# Mutating a nanobody against a bacterial DUF4399 domain-containing protein

Target, a bacterial DUF4399 domain-containing protein: MAACSGEPAARAVILQPADGDTLGTEVRVVLGAEGVEVVAADGQRVAGRGHHHLFIDTDPTPPGAPIPAGVPGIVHLGTGVGEWTASGLAPGEHRIIAVLAYGDHTPMEGVATDTVRVVVR

Starting nanobody: QVQLVESGGGLVQSGDSLRLSCTASGRFSSNFPNGWYRQAPGKRRELVADILVDGSTIYADSVKGRFTISRDNTKDTVYLQMNSLKPEDTAVYYCNAIDVVDQDVYWGKGTQVTVSS

The two are predicted to dock like this:
Amino acid sequence: MAACSGEPAARAVILQPADGDTLGTEVRVVLGAEGVEVVAADGQRVAGRGHHHLFIDTDPTPPGAPIPAGVPGIVHLGTGVGEWTASGLAPGEHRIIAVLAYGDHTPMEGVATDTVRVVVR
Amino acid sequence: QVQLVESGGGLVQSGDSLRLSCTASGRFSSNFPNGWYRQAPGKRRELVADILVDGSTIYADSVKGRFTISRDNTKDTVYLQMNSLKPEDTAVYYCNAIDVVDQDVYWGKGTQVTVSS
Repeated sequence: MAACSGEPAARAVILQPADGDTLGTEVRVVLGAEGVEVVAADGQRVAGRGHHHLFIDTDPTPPGAPIPAGVPGIVHLGTGVGEWTASGLAPGEHRIIAVLAYGDHTPMEGVATDTVRVVVR
Repeated sequence: QVQLVESGGGLVQSGDSLRLSCTASGRFSSNFPNGWYRQAPGKRRELVADILVDGSTIYADSVKGRFTISRDNTKDTVYLQMNSLKPEDTAVYYCNAIDVVDQDVYWGKGTQVTVSS
């Protein structure tokens, strides 16, 4: 199905940082969600419930497969928190992508991702 | 709606101190941290200081040791104490607030800080 009409009712949101901001070496990420209840990961696929993941300088896992654990640049926020602070990002440009996933860590289909690009100094 | 009002900016000499205040009014979720940013003409907006919900702080390297962010939740106010000011600190300073419940980010209108040699 190629459903490109009408907006998704649901999406991941990066509330901080803003696209284009210059940041220090500690990068605080604040996340929201529209149309998704953010809950701790419980191994289940429940419509409308998920938790946050971040992809830093790497492409998001496509829907249909679980997001891998233990990979540099991939952050699991499995307790259902919406805030995370990166330390140790190299100076320069970075891309941060927020993805909502089901309790089994599979990206939620039909839920839009969000992307910001920032400069670390 | 949340409104943020900055105050305390002005023209000072190198080496002086200023204290900026940012007071929130209207409905505001207290579970979000507040931050200070600055923007000089022709430059990107730069994070100056951020204060997390647990009270821990993040600073730009250029201001560490000179600037201190603090928060008074009883007054819905965030402060930026700026010591040992330099001409490079000249900018419009903005505070922000984040409301995760409403998915909103609020910005003040800014206060000008000008540091002369």

The site spans strands and an adjoining loop of the target. The nanobody's CDR3 covers a hydrophobic patch at target L15 and V30, while CDR1 and CDR2 gather around target R28. Framework residues R44 to L47 run alongside the target's G20 to L23 loop.

Numbering is sequential along each chain and follows no antibody scheme. Each mutant is made from, and compared with, the baseline, meaning the best design so far. All structures, and all verdicts on whether binding rises, falls or holds, are computed rather than measured.

## 1. P33Y

P33Y ranks far worse than the starting design. This CDR1 proline rests against target R28, and with tyrosine there the complex cannot be modelled reliably. The larger ring may lack room among its present neighbours.

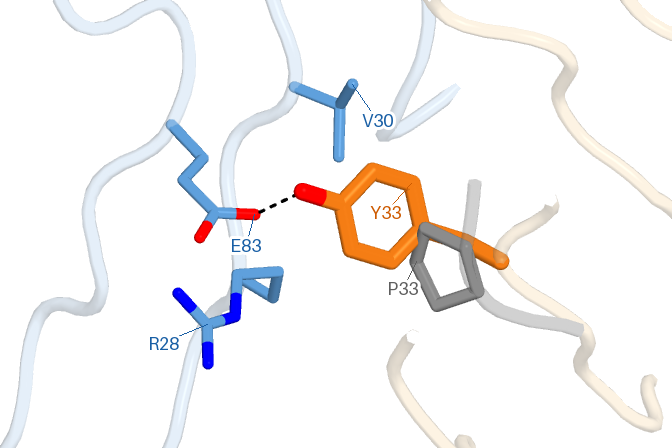
P33Y beside target R28, V30 and E83, with the old side chain gray, the new one orange and target residues blue. The close-ups each come from a single predicted structure, whose polar contacts are dashed; the text follows the consensus of the predictions, so the two can differ.

## 2. V53M+I98T+D104S

V53M+I98T+D104S ranks much lower. Binder V53 and D104 only graze the target, whereas I98 in CDR3 sits against target L15, Q16 and V30. No trustworthy pose emerges. Polar threonine on that largely hydrophobic patch is the likeliest cause, though it is not tested alone.

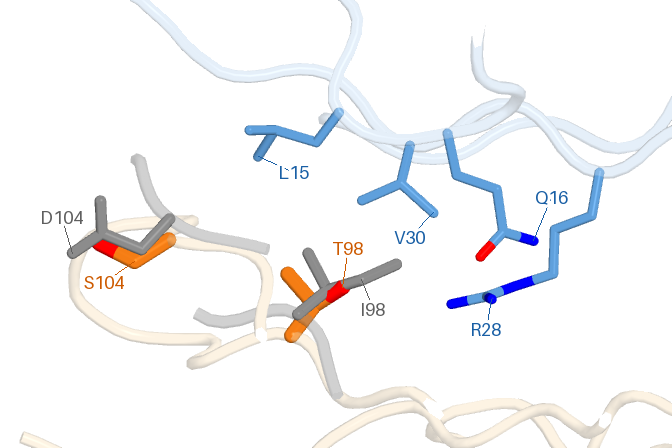
I98T and D104S on the baseline pose, with target L15, Q16, R28 and V30.

## 3. V105E

V105E is expected to be a much weaker binder. The CDR3 valine lies against target L15, and the mutant has no dependable placement. Burying a carboxylate against leucine would cost hydration without supplying a partner charge, which may explain the drop.

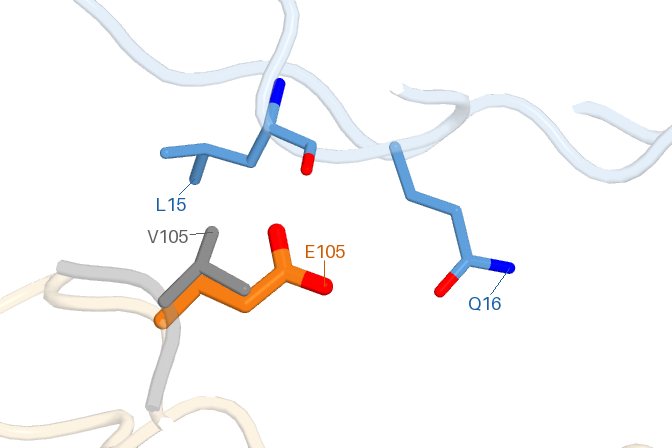
V105E on the baseline pose, with target L15 and Q16.

## 4. L52Y

With L52Y, the design ranks far lower. The CDR2 leucine leans on target R28, while the tyrosine's contacts are uncertain. A bulky ring plausibly crowds the space around that arginine.

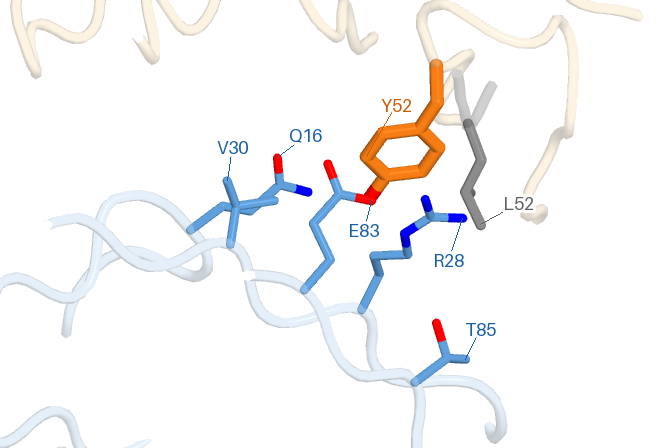
L52Y among target Q16, R28, V30, E83 and T85.

## 5. D50A

D50A ranks far worse. In CDR2, D50 forms a salt bridge with target R28 and a hydrogen bond with target Q16. Alanine can make neither, and the prediction no longer settles on a complex, suggesting that the aspartate is an anchor.

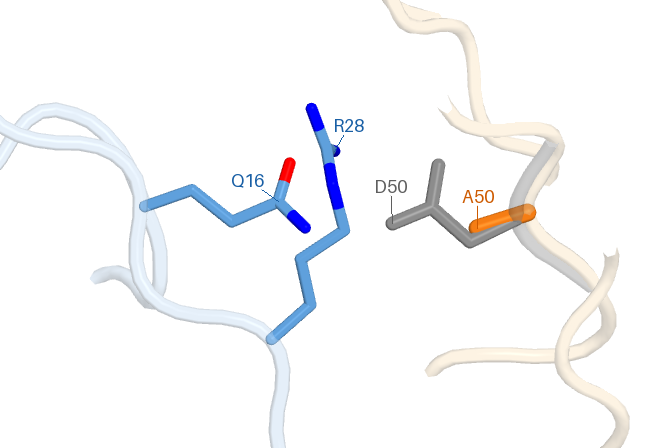
D50A on the baseline pose, with target Q16 and R28.

## 6. D50K+L52G+Q103L

D50K+L52G+Q103L ranks much lower, with no reliable structure. In the baseline arrangement, lysine would face the like charge of target R28, and glycine would remove a contact with it. Leucine also cannot replace the side-chain hydrogen bond from binder Q103 to the backbone of target A33. Given mutant 5, losing the aspartate could be enough.

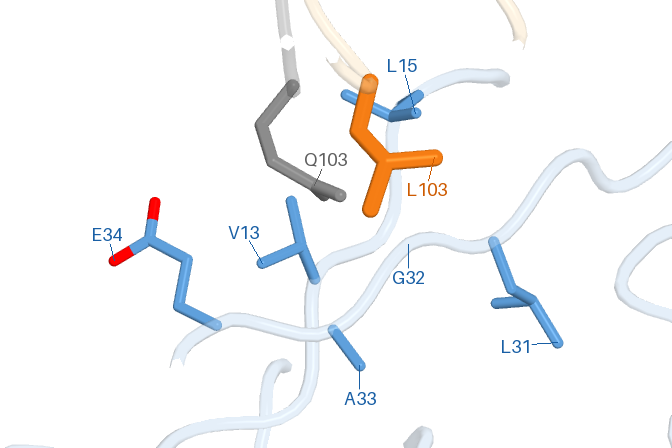
Q103L on the baseline pose, near target L15, G32 and A33.

## 7. P33Y+I98V+Q103K

P33Y+I98V+Q103K is expected to bind far more weakly. The original residues meet target R28, the L15 patch and the G32–A33 stretch, respectively, and their replacements cannot be placed with confidence. P33Y is already costly alone in this baseline, so little can be inferred about the other two.

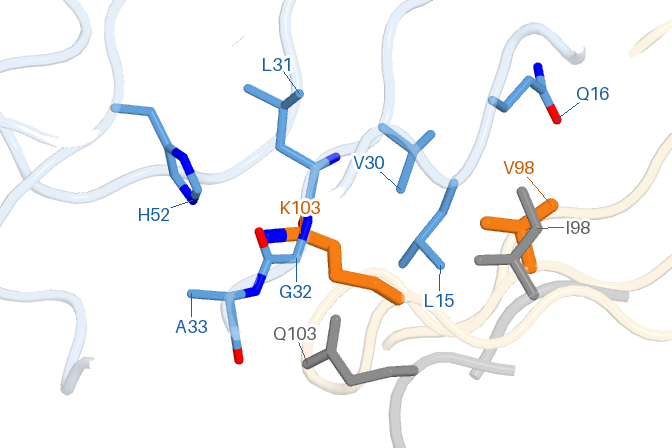
Q103K and I98V on the baseline pose, near target L15, V30, G32 and A33.

## 8. Q103W

Q103W ranks far below the baseline. This CDR3 glutamine lies against target G32 and hydrogen-bonds to the backbone of target A33. The mutant gives no convincing complex, perhaps because a rigid indole is too large so close to the target's main chain.

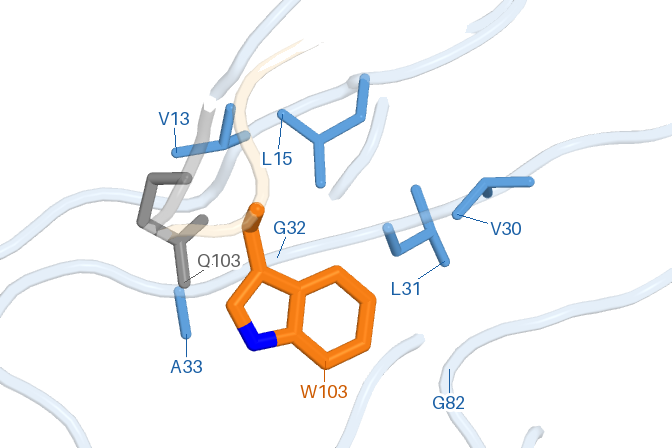
Q103W on the baseline pose, near target V13, L15, G32 and A33.

## 9. Q103A

Q103A ranks better and becomes the baseline. Alanine gives up the glutamine's hydrogen bond and nestles against target V13. Read alongside Q103W, this suggests that a compact nonpolar fit is worth more here than that bond.

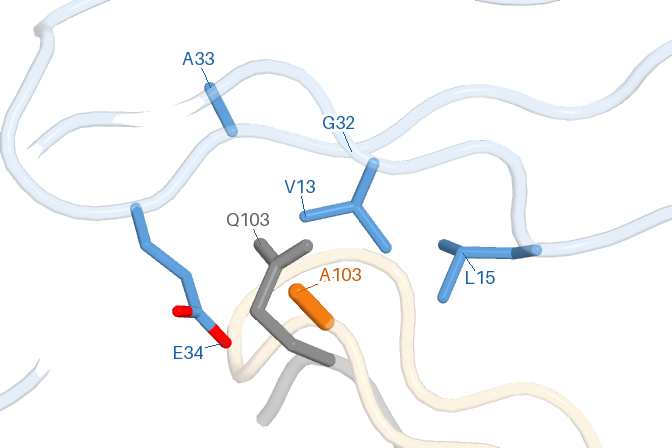
Q103A with target V13, L15, G32, A33 and E34.

## 10. D54S

Adding D54S ranks higher, so it is carried forward with Q103A. Neither aspartate nor serine at this CDR2 position keeps a lasting contact with the target. The mutation removes a negative charge, but the contacts do not explain the gain.

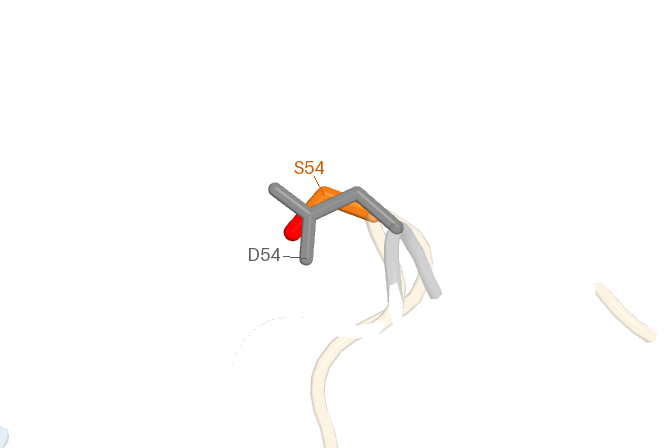
D54S, with no target residue near enough to draw.

## 11. P33Y+L52S+I98V

P33Y+L52S+I98V ranks better, and all three mutations join the baseline. Binder P33 has no persistent contact by this stage, whereas Y33 lies against target R28, V30 and E83 and hydrogen-bonds to that glutamate. Other contacts shrink: binder S52 only skims target R28 and E83, binder V98 retains just target L15, and binder A103 loses target V13.

Compare mutants 1 and 7, where the same tyrosine accompanies binder L52 and ranks far worse. Serine may open room for the ring. That remains an inference, since three positions change together and the background now includes Q103A and D54S.

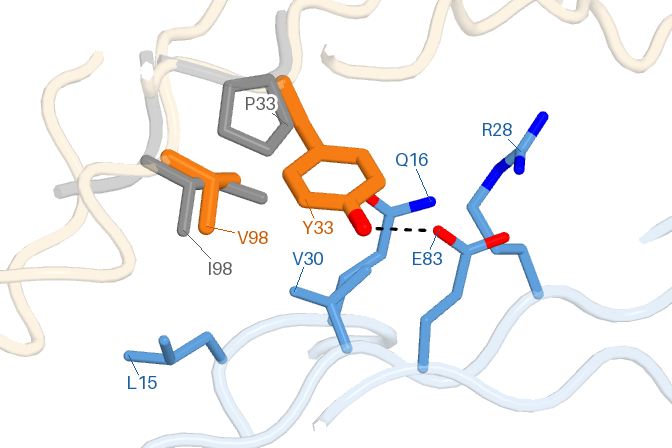
I98V and P33Y with target L15, Q16, R28, V30 and E83.

## 12. S29T+S30N+D104K

S29T+S30N+D104K ranks about the same and is not kept. The two CDR1 positions make no consistent target contact before or after, and binder residue 104 brushes target L15 either way. Tolerating a charge reversal suggests that this side chain is peripheral.

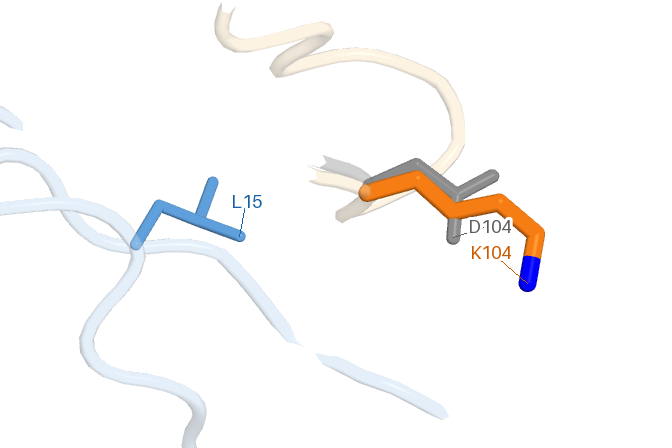
D104K beside target L15.

## 13. Y33W+D50N+S52P

A much weaker binder is predicted for Y33W+D50N+S52P, whose pose is unresolved. Tryptophan lacks the hydroxyl suited to bonding with target E83, asparagine cannot form the salt bridge to target R28, and proline may distort CDR2. Any could contribute, though the lost charge echoes D50A.

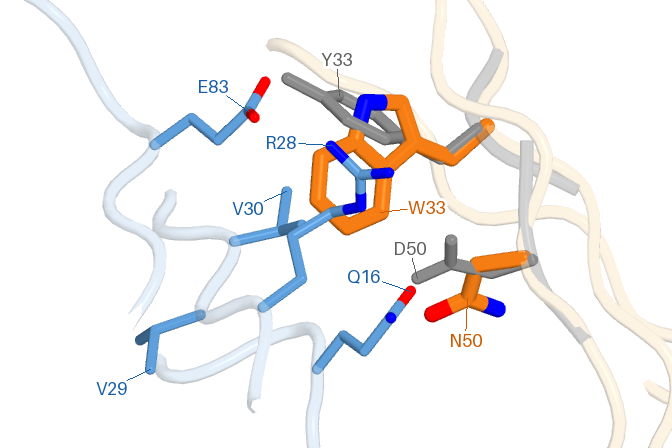
Y33W and D50N on the baseline pose, near target Q16, R28, V30 and E83.

## 14. T57Y

T57Y ranks level with the baseline, which stays unchanged. Both side chains make only glancing contact with target R28 from CDR2, so the added ring apparently finds little to engage.

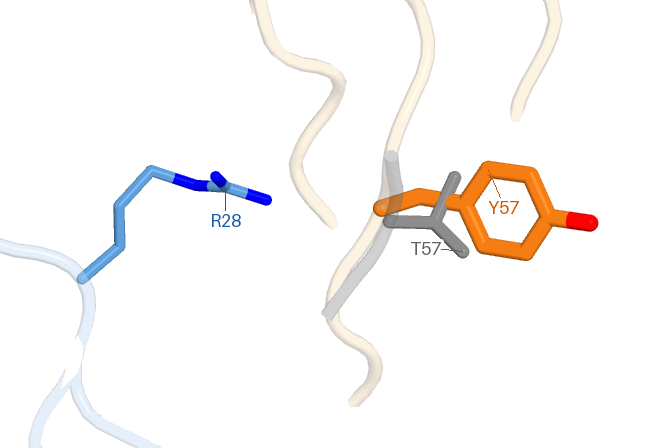
T57Y beside target R28.

## 15. I58Q+V98L+A103W

I58Q+V98L+A103W ranks far lower and yields no credible complex. Glutamine replaces a hydrophobic CDR2 contact with target E26 and R28, while leucine reshapes the contact with target L15. Tryptophan at binder position 103 is a suspect after mutant 8, but the effects cannot be separated.

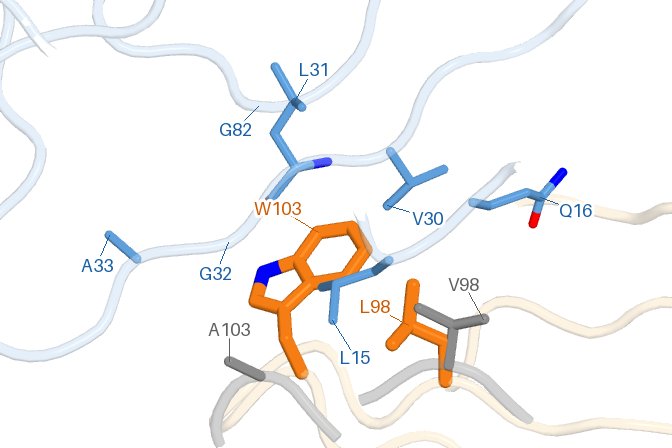
A103W and V98L on the baseline pose, near target L15, V30, G32 and A33.

## 16. D99T

D99T leaves the ranking essentially unchanged and is not adopted. Either residue at this CDR3 position just reaches target L15, which fits a minor role at the interface.

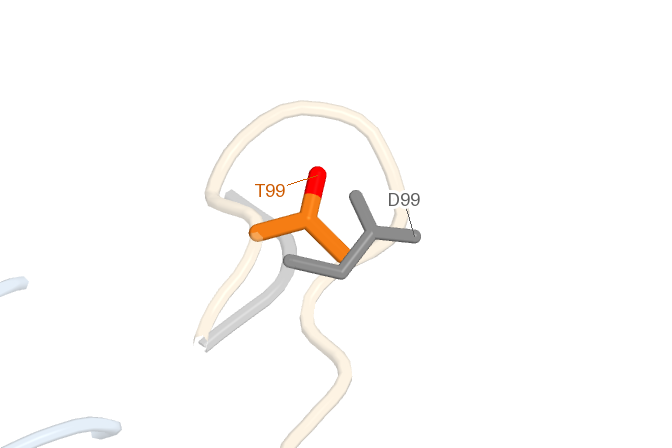
D99T, with no target residue within drawing range.

## 17. S52D+V100N+D104G

S52D+V100N+D104G ranks far worse. The nanobody takes a different pose, in which none of the new residues holds a target contact. In the baseline, binder S52 lightly meets target R28 and E83, and binder V100 and D104 border target L15. Repulsion from target E83, added polarity beside the hydrophobic patch or a looser CDR3 could each contribute.

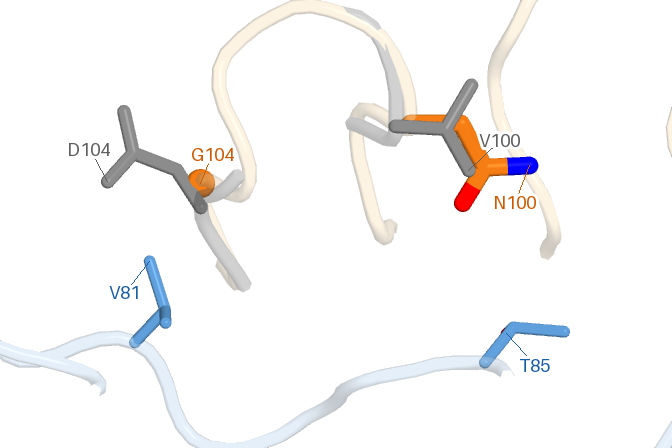
V100N and D104G with target V81 and T85, the baseline overlaid on the mutant's pose.

## The final design and what the target wants

The best design is mutant 11, which carries P33Y+L52S+D54S+I98V+Q103A. It ranks far better than the start, and its interface is predicted with confidence.

Final sequence: QVQLVESGGGLVQSGDSLRLSCTASGRFSSNFYNGWYRQAPGKRRELVADISVSGSTIYADSVKGRFTISRDNTKDTVYLQMNSLKPEDTAVYYCNAVDVVDADVYWGKGTQVTVSS

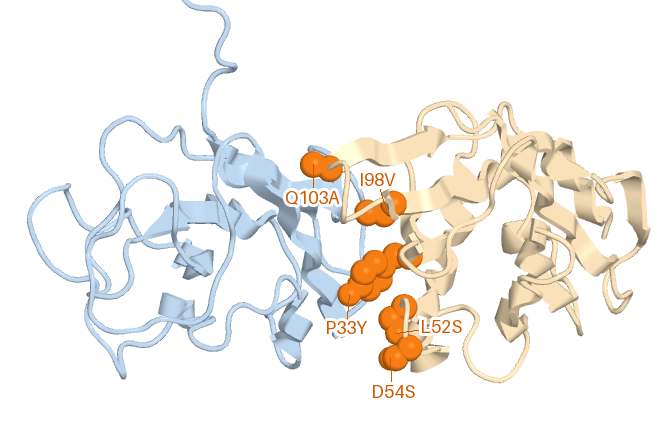
The final complex, with the target pale blue, the binder pale orange and side chains that differ from the start as orange spheres.

Around target R28, the predictions favor aspartate at binder position 50, pairing with that arginine and with target Q16. They favor tyrosine at binder position 33, reaching target E83, but only in the setting that includes the small S52. Binder S56 and I58 add hydrogen bonding and nonpolar contact to the same arginine.

At target L15, the favored binder side chains are compact and nonpolar: valines at 98 and 105, with alanine nearby at 103.

The framework, untested by mutation, supplies the rest of the modelled interface. Binder R45 and L47 make backbone hydrogen bonds with target T22, and binder R45 and E46 form salt bridges with target D21 and R121, respectively. Binder R44 and D61 hydrogen-bond to target G20 and T25.

In the binder, the predictions argue against removing the negative charge at 50, adding one at 105, or placing a large aromatic at 52 or 103. The mutations tried at 29, 30, 57 and 99 offer no evident gain.